Q: Which surface does this minibinder cover on its target, an amidohydrolase-related domain-containing protein from a Candidatus Lokiarchaeota archaeon?
The target is MDKFGIDKSVIVSYNIKTAYGITLVTNDDIANLIKLHPNRLIGFAGIDPPASDAMEQLEYAISSLNLKGVKLVPPAQKFDISDKKYNPLWRKMVDNNVPLWTHGGHQESTGGAIAKYGHPLLIDEMAMRNEDLTIIIGHMGVPWFWDTFSVVVRHPNVYADISAHPDISRIDNFY
The starting binder is EIIFDENFLKSYDDVDGLLLDVQDVFRDDKGKLKADVVIIYIKNGEVEAESYLASRDKKNRLILEKR

Predicted starting complex, target first:
């Protein structure tokens, strides 16, 4: 049901600079690719909310790089998406009609991702305060699949992305 | 080795939609930066997924290795 896959290709960045001191496939990398085919390619920026310059990152991504969405991975970025201190970021995204694609559910990485930050109920709290923000929960919030459905039903601005994650097939094989 | 550039993306010109998702960034056991990349697309009405490992080469270009 995700309209991203109909006539446009979406390329998504990933920013864990604050949590791990690393970045790869930066927003500039994404922007360089999409500007060759701007009518067919949409870029989602990786924003690092715990960083002291997170607002500057967002403004640069939207205004200078012309990126059209934001990808977050709270377990890997080690932040609580429901914390009110991040509300200015959400308001900036709303003002610019920028949807949020957030990783819901645990991160299977053994590198120290904090699984609880992927719990759908944290997204529920943030969505209650930001009814005008479009929010997409990645990978159906596995392992909290039913909790994710609850959040989607409770909030008309929240969607779940059912696109395959490679590890979902392992779960199916166990059952 | 595939260079992650416009030519690589053109190899998907015949699909109905494409999502390129960077799912994790980490250092391998030799300390080199790597990223897990999944490409999801629709071809002939079917959803397909391909997994890649991204890194940078000596010229600082993003390269992909199919997994």
């Amino acid at each position: 049901m995700d309209k991203f896959g109909i006539d446009k290709s979406v390329i998504v960045s990933y920013n864990i600079k604050t949590a791990y001191g690393i970045t790869l496939v930066t927003n500039d990398d994404i922007a360089n690719l999409i500007k060759l085919h701007p009518n067919r390619l949409i870029g989602f920026a990786g924003i690092d909310p715990p960083a002291s310059d997170a607002m500057e990152q967002l403004e640069y991504a939207i205004s200078s790089l012309n990126l059209k969405g934001v990808k977050l991975v709270p377990p890997a970025q080690k932040f609580d998406i429901s914390d009110k201190k991040y509300n200015p970021l959400w308001r900036k995204m709303v003002d610019n009609n920028v949807p949020l694609w957030t990783h819901g559910g645990h991160q299977e990485s053994t590198g120290g991702a904090i699984a609880k930050y992927g719990h759908p109920l944290l997204i529920d709290e943030m969505a209650m305060r930001n009814e005008d923000l479009t929010i997409i929960i990645g990978h159906m919030g596995v392992p909290w699949f039913w909790d994710t459905f609850s959040v989607v039903v409770r909030h008309p601005n929240v969607y779940a992305d059912i696109s395959a994650h490679p590890d979902i097939s392992r779960i199916d094989n166990f059952y | 080795e595939i260079i992650f550039d416009e030519n690589f993306l053109k190899s998907y010109d015949d699909v109905d939609g494409l999502l390129l998702d960077v799912q994790d960034v980490f250092r391998d056991d030799k300390g080199k930066l790597k990223a897990d990349v999944v490409i999801i697309y629709i071809k002939n009405g079917e959803v397909e997924a391909e997994s890649y490992l991204a890194s940078r080469d000596k010229k600082n270009r993003l390269i992909l290795e199919k997994r």

A: It covers an exposed strand at target S9 to V12, the loop from Y14 to V25, and the helix carrying D29 and L33. The binder's first strand pairs with the target strand, its later strands rest on the loop, and its N-terminal segment lies against the helix. All structures and binding outcomes here are computer predictions, not measurements.

Q: Each variant builds on the parent, the best binder so far. Would you expect A35L+L62F to loosen the hold on the target?

A: Yes, it is predicted to loosen. Binder A35 and L62, in the second and fourth strands, both rest on target L24, and L62 also meets target V25 and D29. The variant has no reliable bound structure, so crowding by the larger side chains is only an inference.

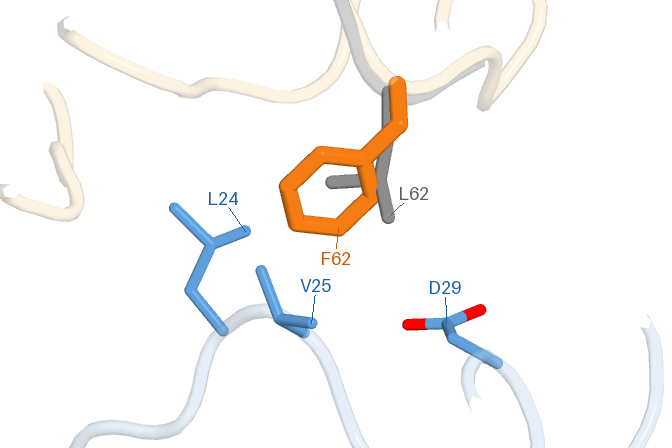
L62F, laid onto the parent's pose, near target L24, V25 and D29, with the old side chain gray, the new one orange and target residues blue. Dashes in these pictures mark polar contacts in a single prediction; the discussion ignores those that don't recur across predictions.

Q: Is L18V+L19V likely to hurt the interaction?

A: Yes, it likely hurts. In the binder's pairing strand, L18 hydrogen-bonds through its backbone to target V10, while L19 packs against target V10 and W101. Valine suits strands but has less reach. No dependable pose emerges to show which mutation matters.

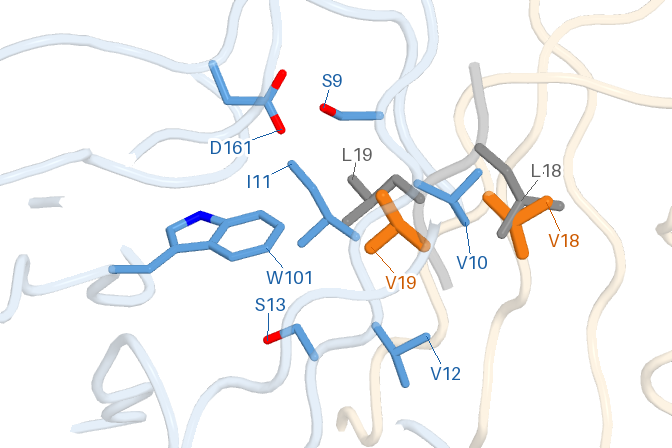
L18V+L19V near target S9, V10, V12 and W101.

Q: Is L19F expected to increase affinity?

A: Yes, an increase is expected. Phenylalanine keeps leucine's contacts with target V10 and W101 and adds V12 and S163, while binder L9 gains target I11. The ring probably covers this largely hydrophobic patch more fully. L19F joins the parent.

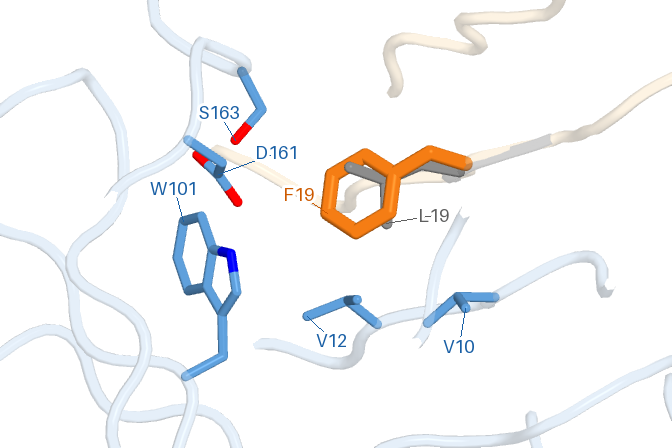
L19F near target V10, V12, W101 and S163.

Q: After L20F, does the binder attach better?

A: No, it is predicted to attach less well. Binder L20 makes backbone hydrogen bonds with target V10 and V12 and packs against I11. Phenylalanine could keep those bonds in principle, but this variant's placement is too uncertain to explain the loss.

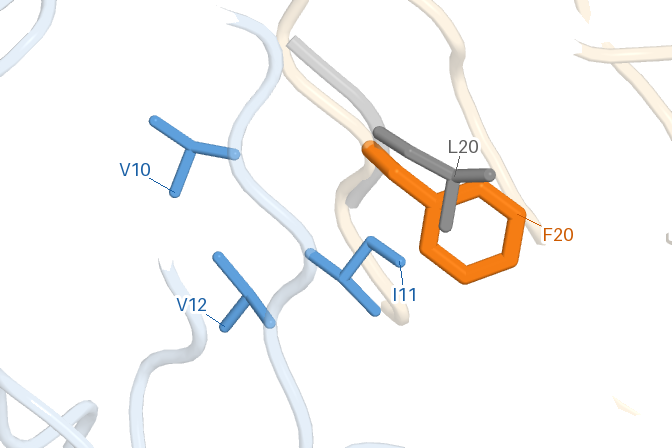
L20F near target V10, I11 and V12.

Q: Would you expect L33P+I40T to loosen the hold?

A: No, the modelled hold tightens. In the binder's second strand, L33 lies against target I22, whereas proline only grazes I22 and L24. Binder I40 touches target S163, and threonine instead packs against and hydrogen-bonds to target H165. Binder G17 also gains a backbone bond to that histidine. The new polar contacts may outweigh the lost packing, though neither mutation is tested alone. Both carry forward.

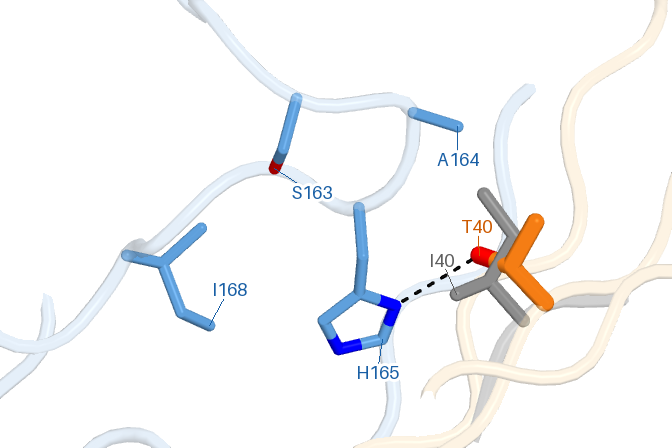
I40T near target S163, A164 and H165.

Q: Is V25F+Y41N likely to hurt the interaction?

A: Yes, it probably does. Binder V25, in the first strand, sits against target Y14, I16 and I22. Phenylalanine keeps I22 but trades the others for L24, suggesting a poor fit for the ring. Binder Y41 only brushes target H165, and asparagine finds no lasting partner. The bond from binder G17 to target H165 also disappears.

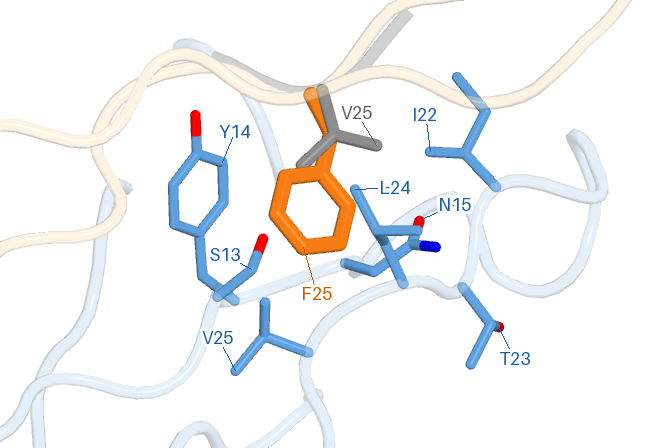
V25F near target Y14, I22 and L24.

Q: Is D5W+L62W expected to increase affinity?

A: No, a large decrease is expected. Binder D5, in a loop, hardly reaches target L33, while tryptophan packs against target V25 and L33. Binder W62 meets the same residues as leucine. However, binder F4, E6 and F19 lose contacts as F8 and L9 gain others. The added bulk may displace the N-terminal segment.

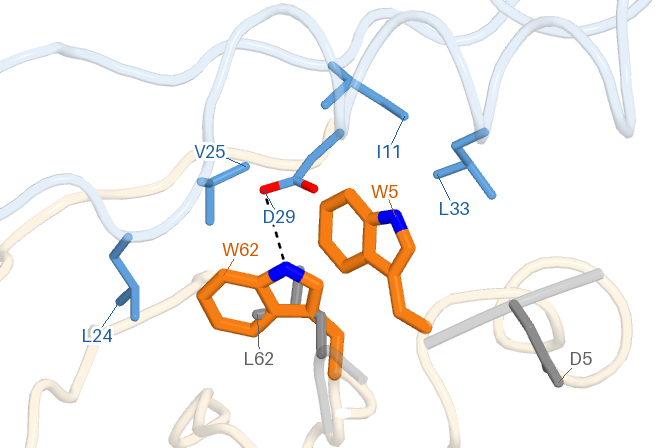
D5W+L62W near target L24, V25, D29 and L33.

Q: After V25P+R56S, does the binder attach better?

A: No, far less well in the prediction. In the parent, binder V25 meets the target loop, and R56, in the third strand, packs against target L24 and forms a salt bridge with D29. Serine cannot make that bridge, and proline lacks the backbone NH that strands use for pairing. Either could matter, but there is no trustworthy pose to check.

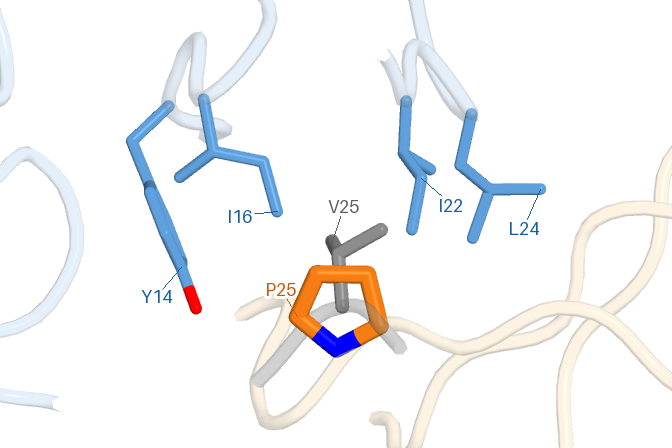
V25P near target Y14, I16, I22 and L24.

Q: Would you expect L20F+Q23E to loosen the hold?

A: No, it is predicted to tighten. Binder F20 retains the backbone bonds and target I11 contact, and also reaches target V25. Binder Q23 skims target Y14, Q107 and H139, and glutamate skims only Y14 and Q107. Since L20F alone fares worse in an earlier parent, its value may depend on Q23E or the intervening L33P+I40T. Both mutations are kept.

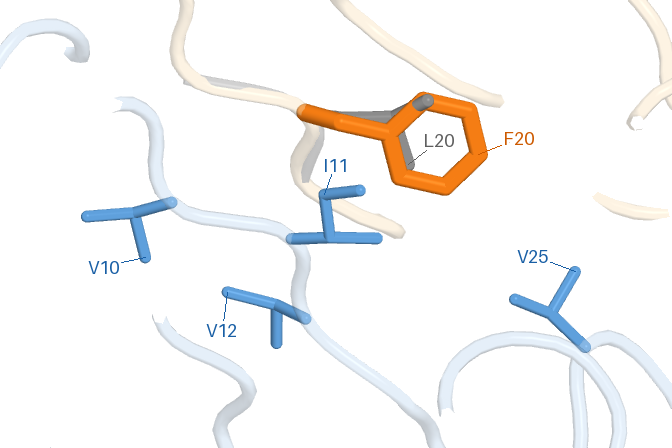
L20F near target V10, I11, V12 and V25.

Q: Is D16E+F19L likely to hurt the interaction?

A: Yes, it likely hurts a great deal. Binder loop residue D16 packs against target I6, which glutamate scarcely touches. Binder F19 covers target V10, V12 and A164, while leucine keeps only V10. That fits the earlier gain from L19F, although D16E may contribute.

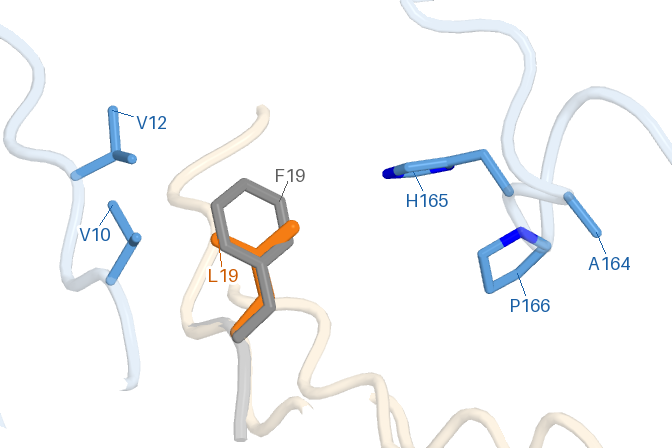
F19L near target V10, V12 and A164.

Q: Is K34M+A35M expected to increase affinity?

A: No, a steep drop is expected. Binder position 34 only grazes target L24 with either side chain. M35 extends alanine's contact with target L24 to V25, but binder L62 loses L24, and binder V22 loses target V25 and its backbone bond to K71. Despite new hydrogen bonds from binder T40 and R56, methionine may be wedging its neighbours away.

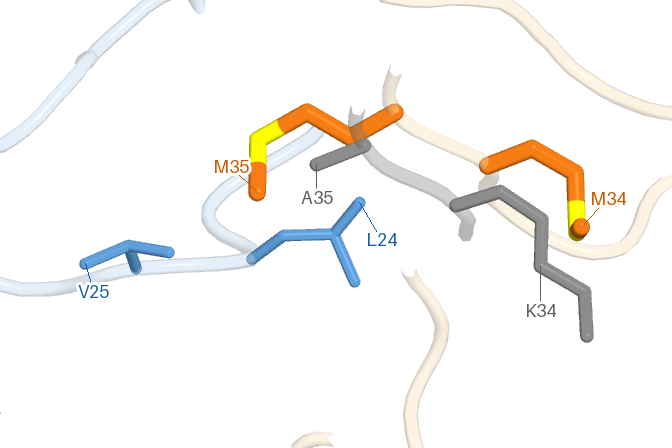
K34M+A35M near target L24 and V25.

Q: After A35V+R56Y, does the binder attach better?

A: No, predicted attachment is much weaker. Both binder positions originally touch target L24. Valine adds branching there, and tyrosine lacks arginine's positive charge for target D29. With no credible pose, these remain possible causes.

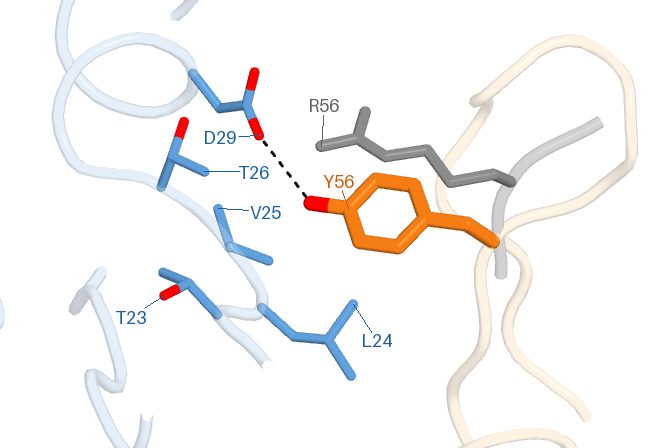
R56Y near target L24, V25 and D29.

Q: Would you expect E23I+A54N to loosen the hold?

A: Yes, it loosens sharply in the model. Binder E23 lightly touches target Y14 and Q107, and I23 makes a backbone hydrogen bond to Q107. Binder position 54, in the third strand, skirts target L24 and V25 before and after. These contacts do not explain the decline.

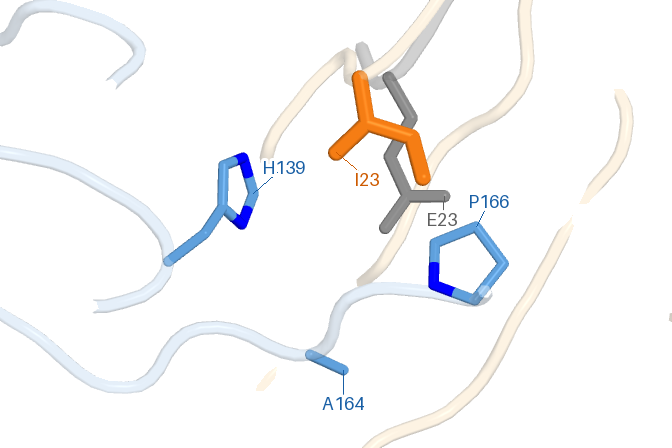
E23I near target H139, A164 and P166.

Q: Is V25A+I42T likely to hurt the interaction?

A: No, it should actually help. Binder A25 keeps valine's contacts with target Y14 and I16 and gives up I22. Binder position 42, in the second strand, has no persistent target contact either way. A smaller side chain may let the target loop settle, but an indirect effect of I42T is also possible. Both enter the parent.

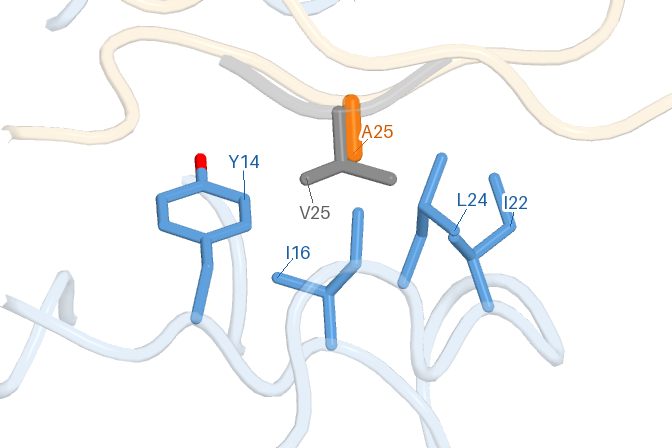
V25A near target Y14, I16 and I22.

Q: Is D16E+D21V expected to increase affinity?

A: No, a large decrease is expected. Binder D16 sits near the like-charged target D7, and glutamate makes no stable contact. Binder D21, in the first strand, forms a salt bridge with target K71, which valine exchanges for packing on W101. Binder F19 also loses target V12, though E6, D13 and L18 gain contacts. Losing the bridge is a plausible cause, but D16E appears in both this decline and an earlier one.

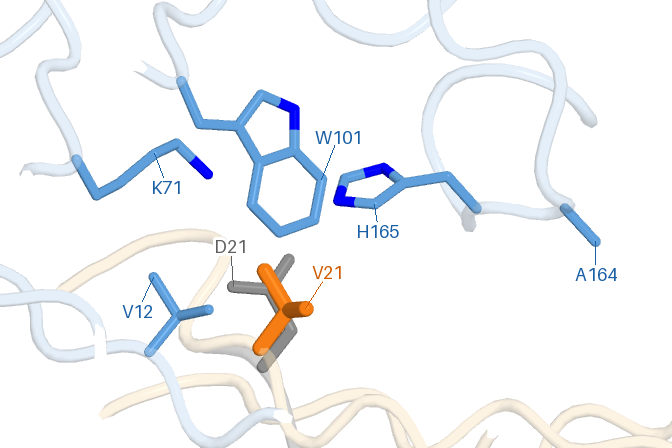
D21V near target V12, K71 and W101.

Q: Which design comes out best overall?

A: The one carrying L19F+L20F+Q23E+V25A+L33P+I40T+I42T, which has a confidently modelled interface and is predicted to bind far better than the start.
Its sequence is EIIFDENFLKSYDDVDGLFFDVEDAFRDDKGKPKADVVITYTKNGEVEAESYLASRDKKNRLILEKR

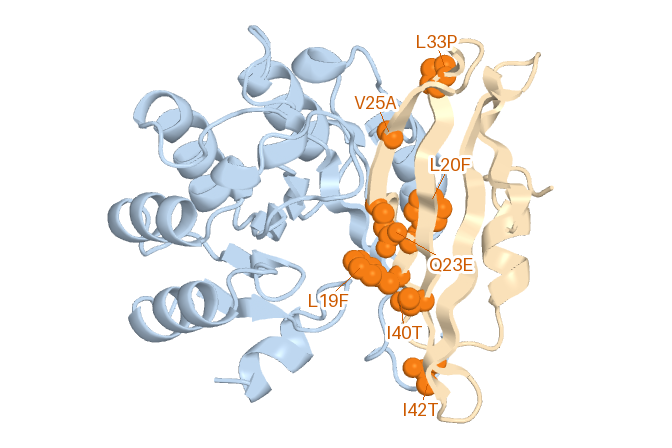
The whole final complex, with the target pale blue, the binder pale orange and side chains that differ from the start as orange spheres.

Q: What does this target want from a binder?

A: The predictions favor a strand that pairs through binder positions 18 and 20 with target V10 and V12, with an aromatic ring at binder 19, the only gain traced to a single mutation. Phenylalanine at binder 20 suits only some backgrounds. Hydrophobic binder F4 and L9 cover target L33, and binder V22 rests on target Y14 and V25.

With less certainty, since the mutations come in pairs, they favor an acid at binder 21 for target K71, arginine at binder 56 for target D29, and alanine at binder 25 against target Y14 and I16. Around target L24, they favor binder A35 and L62. The changes to avoid are extra bulk at binder 25, 35 or 62, proline at 25, and removal of either salt bridge, even when a replacement offers new contacts.